Q: The target is a NIL domain-containing protein from candidate division NC10.

Target sequence: MPKRMITLIYPQALIKEPVIYRLSREFKLIPNVRRARVTEQTGEVLLELDGEEGALNKGIAYLVGLGIRVEPTPEKGC

Starting minibinder: HKELRRILRRAVRLAMKIAKKLANQGPNEPVVDFKDEEDVRVLEEYFQNYSKIPESEKIRALKSVLKYKLSAPAKNLLLILFNPAAQYVFDNFQ

The two are predicted to dock like this:
Amino acid sequence: MPKRMITLIYPQALIKEPVIYRLSREFKLIPNVRRARVTEQTGEVLLELDGEEGALNKGIAYLVGLGIRVEPTPEKGC
Amino acid sequence: HKELRRILRRAVRLAMKIAKKLANQGPNEPVVDFKDEEDVRVLEEYFQNYSKIPESEKIRALKSVLKYKLSAPAKNLLLILFNPAAQYVFDNFQ
């Protein structure tokens, strides 16, 4: 099963946005939070997403379109 | 189901553990690293069942977090992990 490890950087205004819920419910991805660094103004989340490659691409496009900064965290240069 | 309630209860206990830890940190440097393998497993089970757990059950379980005086970073972490139920709880029961 394809997996993608990404780092999400939430601006303050988007912390209230239920993006992990939507990734699971609307994009049929399985999220797993591996690490979080959260302040009053920001959230940084290391997220593993499992799902079909097309669903992964659409889910990441959704995050980027919303204004969440997405940084790839490849395991070994796959 | 009884299994979904157990999964949820464990995730809420983890949320309360995180809230306590973050209350002891400085306001601008909270880092939560899920290094404990049990904590990782709890979150994995929760997220694998995320859409199956009724929102009413998540809301009911998350009310217990309000026993603590939550800092802004703690609330933000709970929002990230447990939305939309956490937002509802904070909006209606705080």
């Amino acid at each position: 099963m394809p997996k993608r490890m990404i780092t999400l950087i939430y601006p303050q205004a988007l912390i209230k946005e239920p993006v992990i819920y939507r990734l699971s419910r609307e994009f049929k991805l399985i999220p797993n939070v591996r690490r979080a660094r959260v302040t009053e103004q920001t959230g940084e989340v290391l997220l593993e997403l499992d799902g079909e490659e097309g669903a992964l691409n659409k889910g990441i496009a959704y995050l980027v379109g919303l204004g969440i900064r997405v940084e790839p965290t490849p395991e070994k240069g796959c | 189901h009884k299994e979904l309630r157990r999964i949820l209860r464990r995730a809420v206990r983890l949320a309360m553990k995180i809230a306590k830890k973050l209350a002891n940190q400085g306001p601008n440097e909270p880092v939560v690293d899920f290094k404990d393998e049990e904590d990782v497993r709890v979150l994995e089970e929760y997220f694998q069942n995320y859409s199956k757990i009724p929102e009413s059950e998540k809301i009911r379980a998350l009310k217990s977090v309000l026993k603590y005086k939550l800092s802004a970073p703690a609330k933000n972490l709970l929002l990230i992990l447990f939305n939309p139920a956490a937002q509802y709880v904070f909006d209606n029961f705080q």

A: Every structure and every effect on binding described here is computed rather than measured.

Q: The binder's Pro30, in its strand, forms a backbone hydrogen bond with target Val38. Is the P30A variant predicted to bind more strongly than the starting design, or more weakly?

A: Much more strongly, so it becomes the template, the design on which further mutations build. Ala30 keeps the bond, and binder Glu29 gains a salt bridge to target Arg37. Proline restricts the backbone, so alanine probably lets the strands pair more comfortably.

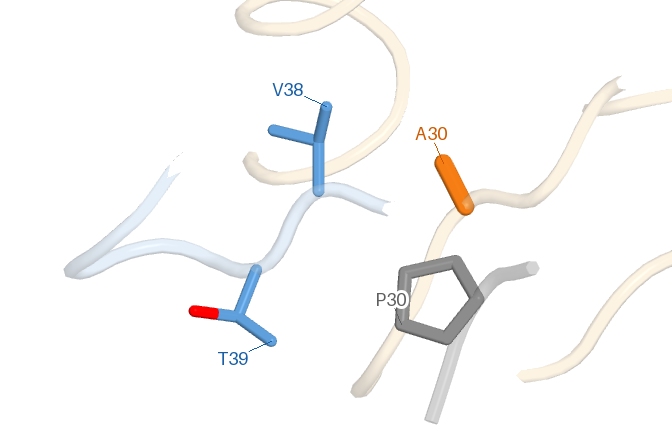
P30A beside target Val38 and Thr39, with the old side chain gray, the new one orange and target residues blue. Here and below, any dashes link polar atoms that lie close in one sampled model; the text goes by what most predictions agree on, which may be fewer bonds.

Q: Next along the strand, Val31 rests against target Arg37. Tell me whether V31M affects binding.

A: It doesn't appear to in the predictions, and the template stays. Methionine meets the same arginine, so its extra length seems to add little.

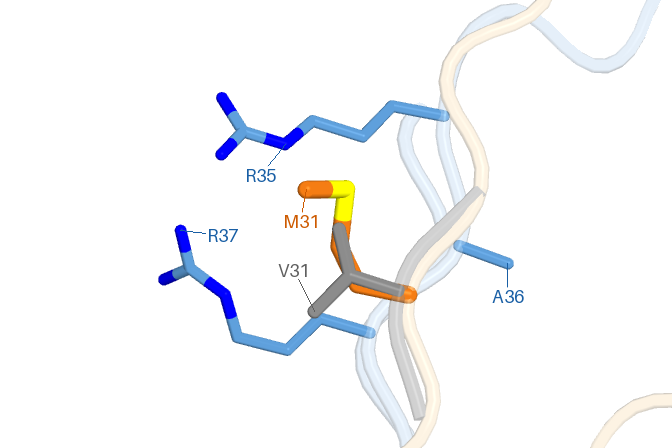
V31M with target Arg35, Ala36 and Arg37.

Q: Gln48, in the binder's second helix, grazes target Ser24 and Ile30. Explain what Q48R does to binding.

A: It enhances predicted binding and joins the template. Arg48 only skims Ser24, but binder Leu43 now meets target Val33, and binder Leu79 meets target Ile15. The benefit may be indirect, since arginine's own contacts don't explain it.

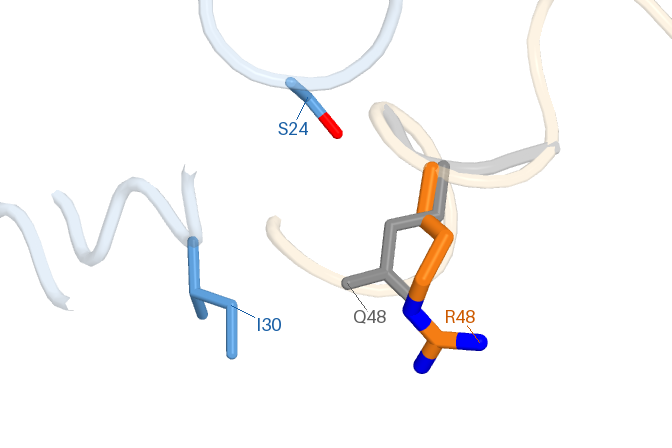
Q48R with target Ser24 and Ile30.

Q: Binder Ala30 pairs with the backbone of target Val38. Which better describes the A30L variant: stronger than the template, or weaker?

A: Weaker, by prediction, so alanine stays. The backbone bond survives, and new contacts appear elsewhere, including binder Pro73 with target Val38. The larger side chain may shift how the binder sits.

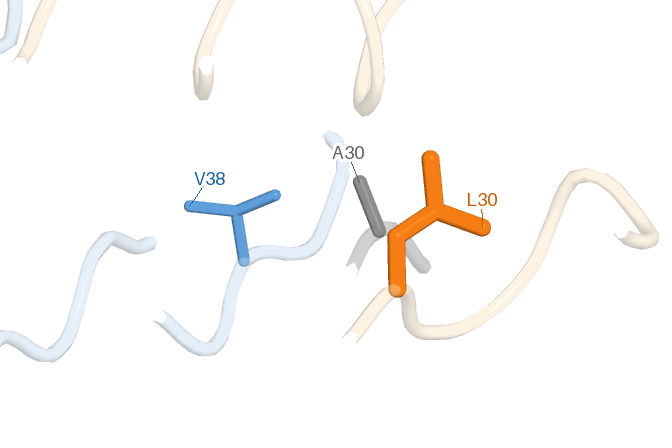
A30L beside target Val38.

Q: Binder Asp33 forms a salt bridge with target Arg35, while Ile80, in the fourth helix, nestles against target Tyr10, Val38 and Val45. Do D33P and I80V together affect binding?

A: They seem to: predicted binding weakens, and neither is kept. Pro33 loses the salt bridge, and Val80 retains only Tyr10. Lost charge pairing, a constrained strand or thinner hydrophobic packing could each contribute.

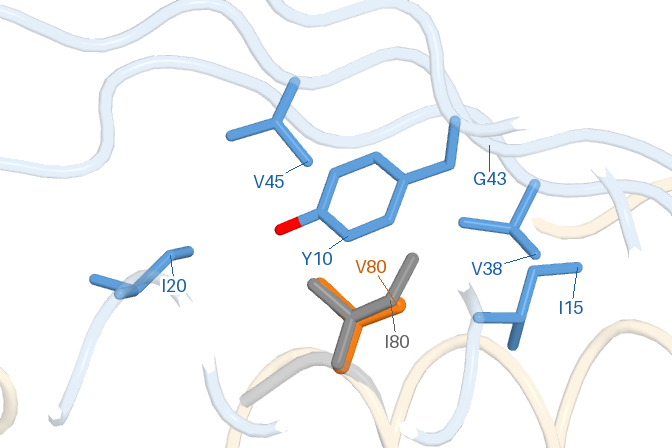
I80V among target residues including Tyr10, Val38 and Val45.

Q: Binder Val31 still lies against target Arg37. What does V31M do now that the template carries Arg48?

A: It leaves computed binding essentially unchanged, so valine stays. Met31 reaches target Arg35 as well as Arg37, but binder Leu79 and Asn83 lose contacts, perhaps offsetting that.

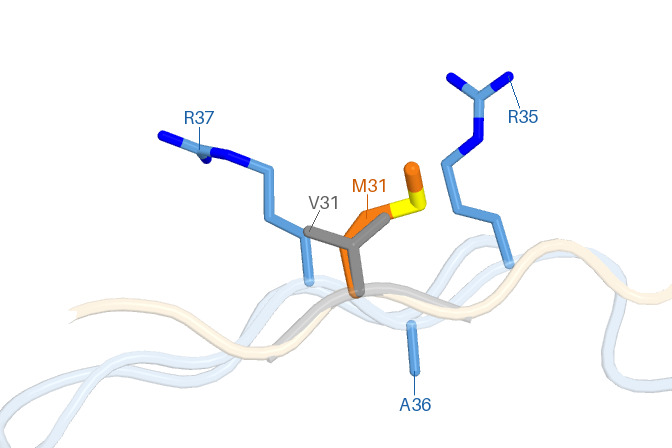
V31M alongside target Arg35, Ala36 and Arg37.

Q: Tyr50, in the binder's second helix, leans on target Tyr21. Is the Y50H variant stronger or weaker?

A: Neither; it is predicted to bind about equally and is not adopted. Histidine also lies against Tyr21, suggesting that a smaller ring suffices.

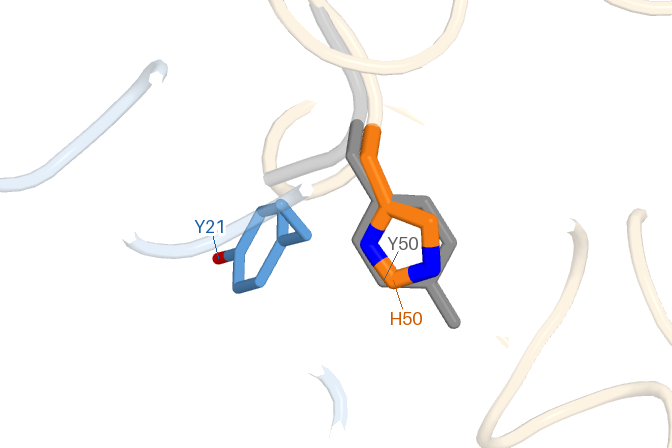
Y50H beside target Tyr21.

Q: In the same helix, Val40 touches target Asn32. Tell me whether V40Y affects binding.

A: It seems to: modelled binding weakens sharply. Tyr40 keeps Asn32, reaches target Arg34 and hydrogen-bonds to target Glu48. However, binder Glu37 loses its salt bridge to Arg34, and binder Leu43 and Glu44 lose packing. The bulky ring probably displaces its helix, and valine stays.

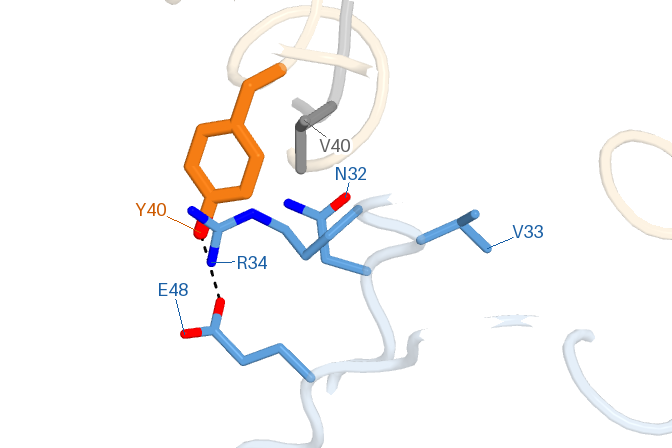
V40Y with target Asn32, Val33, Arg34 and Glu48.

Q: Binder Arg48 skims target Ser24, while binder Asn76 touches target Ile15 and hydrogen-bonds to the backbone of Thr39 and Glu40. Explain what R48Q with N76R does.

A: The pair impairs predicted binding and is dropped. Gln48 grazes target Ser24 and Ile30, while Arg76 adds contact with target Val38 but loses the Thr39 bond. Undoing Q48R could account for the decline, so the effect of N76R is unclear.

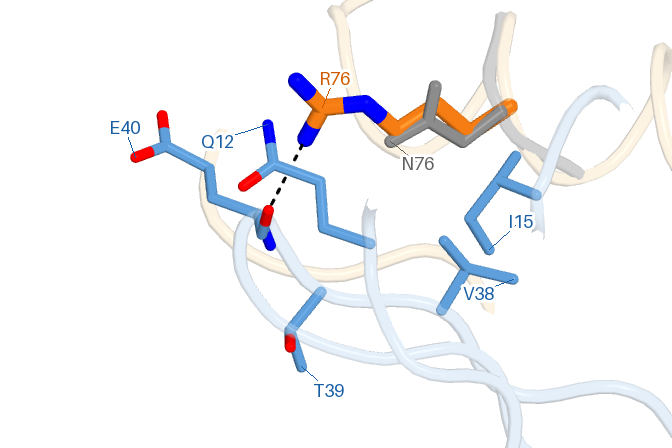
N76R with target Ile15, Val38, Thr39 and Glu40.

Q: Back at binder Ala30, paired with target Val38, does A30F make a stronger binder or a weaker one?

A: A weaker one in the predictions, so it is set aside. Phe30 keeps the backbone bond and adds packing against Val38, but binder Leu77 loses target Ala36. As with leucine, bulk here seems to disturb the fit.

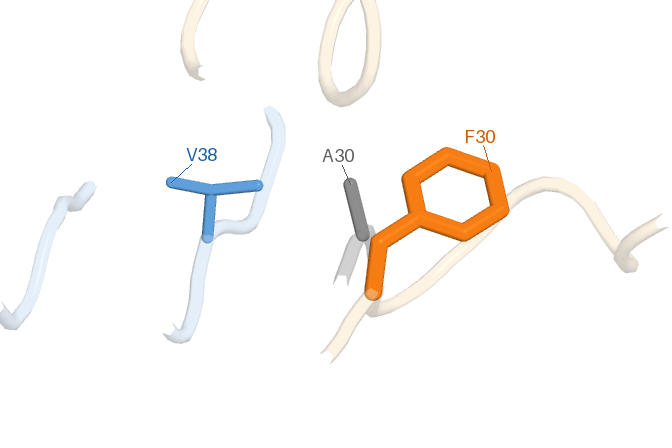
A30F beside target Val38.

Q: Leu81, in the binder's fourth helix, sits against target Val33. Does L81R affect binding?

A: It seems to: predicted binding falls steeply, and leucine stays. Arg81 still reaches Val33, but binder Leu43 no longer does. Placing a charge against this hydrophobic patch is probably costly.

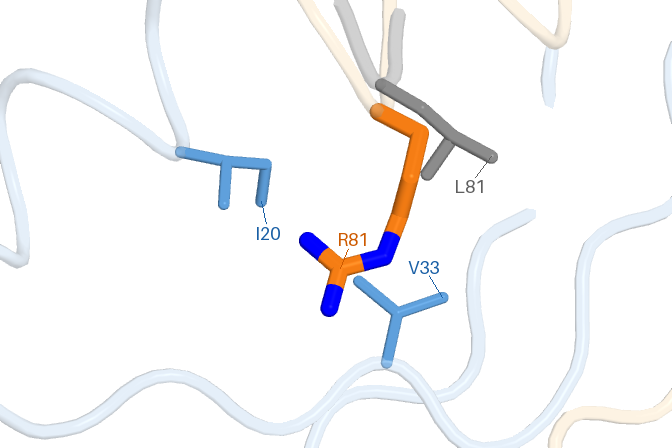
L81R with target Ile20 and Val33.

Q: Explain what L81P does at that same contact with target Val33.

A: It greatly impairs modelled binding and is discarded. Pro81 has no lasting contact with the target, and binder Asn76 loses its bonds to the target backbone. Proline likely distorts the helix as well as removing leucine's packing.

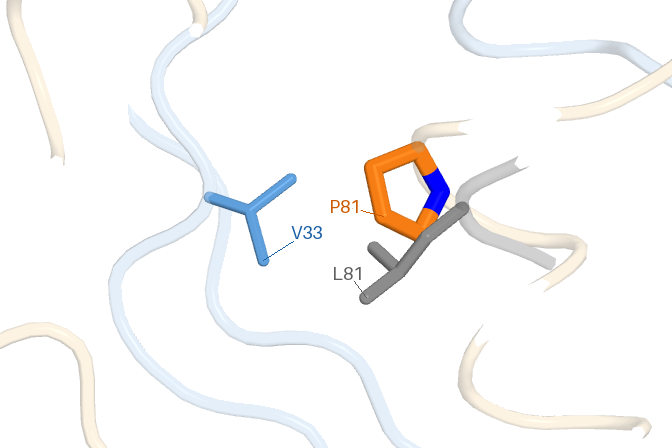
L81P near target Val33.

Q: Earlier in that helix, Pro73 rests on target Thr39. Which describes the P73Y variant: stronger or weaker?

A: Weaker, as computed, so proline stays. Tyr73 spreads across target Val38, Thr39 and Glu40, yet binder Asn76 again loses its backbone partners. The added surface may not repay those hydrogen bonds.

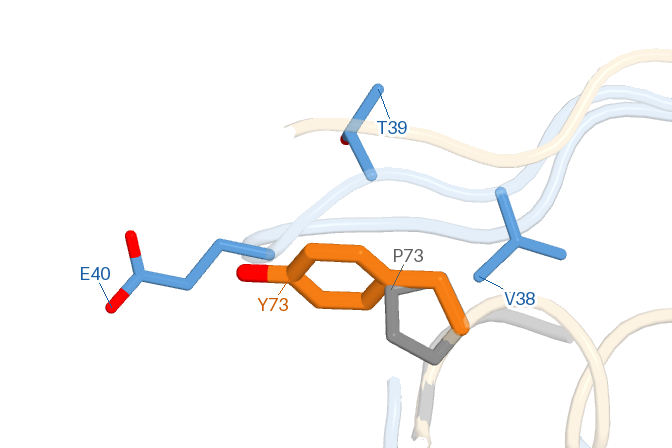
P73Y with target Val38, Thr39 and Glu40.

Q: Glu29, in a binder loop, forms a salt bridge with target Arg37. Tell me whether E29R affects binding.

A: It doesn't appear to in the predictions, and the template stands. Arg29 gives up the bridge and only brushes target Val38. That suggests the bridge is dispensable and was not the main benefit of P30A.

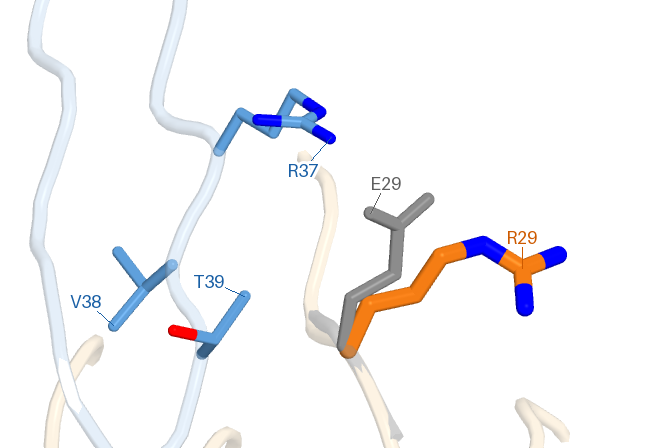
E29R with target Arg37, Val38 and Thr39.

Q: Binder Val40 touches target Asn32, and binder Ile80 meets target Tyr10, Val38 and Val45. What do V40L and I80V do together?

A: They severely impair predicted binding, and neither is kept. Leu40 shifts onto target Arg34, which loses its salt bridge with binder Glu37, while Val80 makes only glancing contacts. Crowding at one site and underfilling at the other are plausible, but their shares can't be separated.

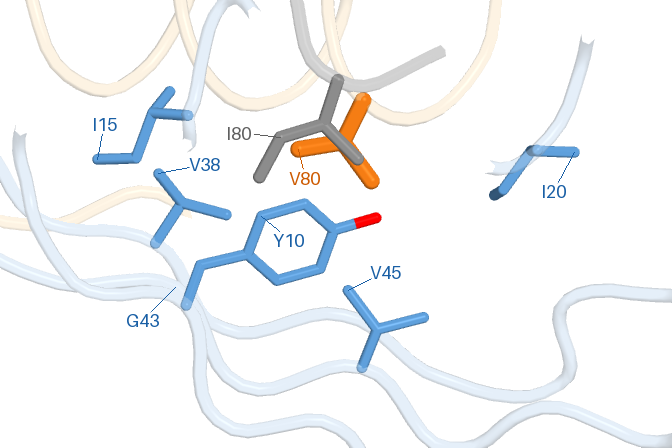
I80V among target residues including Tyr10, Ile15, Ile20 and Val45.

Q: With binder Ile80 in that same hydrophobic patch, is I80T alone stronger or weaker than the template?

A: Far weaker, by prediction, so isoleucine stays. Thr80 scarcely reaches target Ile15 and Ile20, and binder Asn76 loses its bond to target Thr39. A smaller, polar side chain probably fills this greasy site poorly.

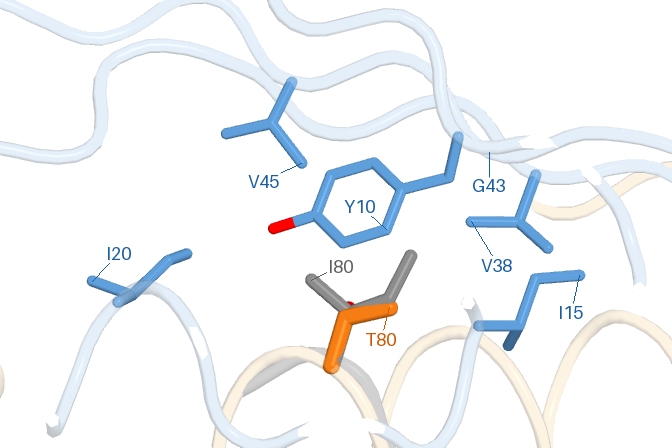
I80T among target residues including Tyr10, Ile15, Ile20 and Val45.

Q: Phe47, in the binder's second helix, contacts target Ile20, Tyr21, Pro31 and Val33. Asn83, in a binder loop, touches target Pro18 and hydrogen-bonds to the backbone of Lys16. Do F47I and N83G together affect binding?

A: They seem to: predicted binding improves, and both enter the template. Ile47 keeps target Tyr21 and Pro31, while Gly83 just brushes Tyr21. That tyrosine gains packing from binder Tyr46 and a hydrogen bond with the backbone of binder Leu81, though some contacts elsewhere disappear. The smaller residues may let the binder settle around Tyr21, but neither can be credited alone.

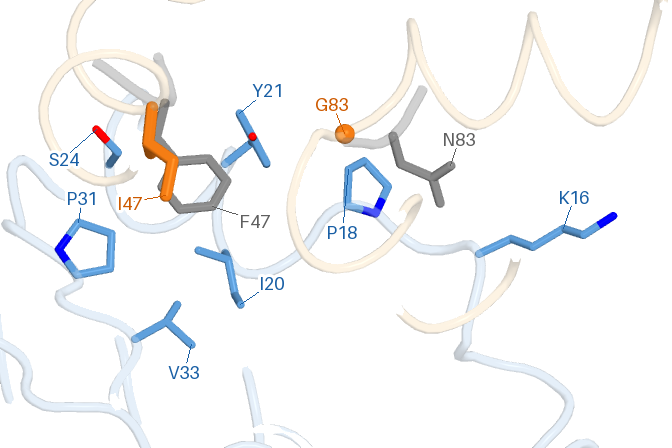
F47I and N83G with target Lys16, Pro18, Ile20, Tyr21, Pro31 and Val33.

Q: In this template, binder Val31 still touches target Arg37. Explain what V31A does.

A: It leaves expected binding about the same and is not carried forward. Alanine also meets Arg37, so side-chain size seems to matter little here.

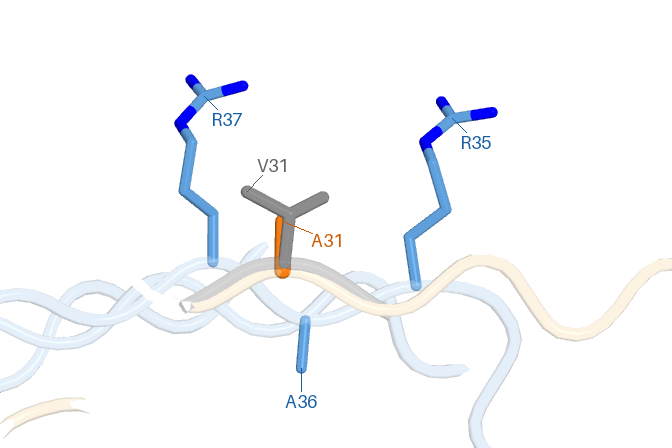
V31A with target Arg35, Ala36 and Arg37.

Q: Binder Val40 lies against target Asn32. Is the V40A variant stronger or weaker?

A: Neither; it is predicted to bind comparably, and valine stays. Ala40 only grazes target Asn32, Val33 and Arg34, while binder Glu44 gains a hydrogen bond to Asn32. This position appears to tolerate shrinking better than added bulk.

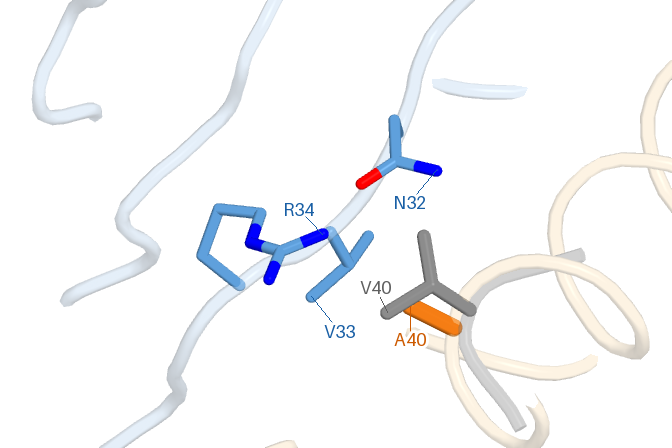
V40A with target Asn32, Val33 and Arg34.

Q: Which design comes out best overall?

A: The one carrying P30A, F47I, Q48R and N83G. It is predicted to bind far better than the start, with a confidently modelled interface.

Its sequence: HKELRRILRRAVRLAMKIAKKLANQGPNEAVVDFKDEEDVRVLEEYIRNYSKIPESEKIRALKSVLKYKLSAPAKNLLLILFGPAAQYVFDNFQ

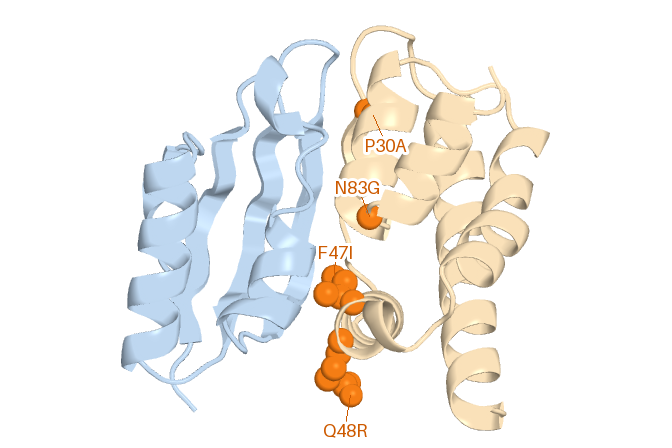
The final complex, with the target pale blue, the binder pale orange and the side chains that differ from the start as orange spheres.

Q: What does this target want from a binder?

A: The predictions favor backbone pairing along the target's strand, with binder Ala30, Val32 and Phe34 bonding to target Val38, Ala36 and Arg34. Binder position 30 does best with alanine, ahead of proline, leucine or phenylalanine.

They also favor hydrophobic side chains on the fourth helix: Ile80 against target Tyr10 and Ile15, and Leu81 against target Val33. Nearby, binder Asn76 offers an amide to the target backbone. The binder does better with Ile47 and Gly83 as a pair near target Tyr21, and with arginine at 48, while positions 29, 31 and 50 tolerate the substitutions tried.

The changes to avoid in the binder, by these predictions, are bulky residues at 30, tyrosine at 40 or 73, a small polar residue at 80, and arginine or proline at 81. Extra contacts seem of little use when they come at the expense of the surrounding fit.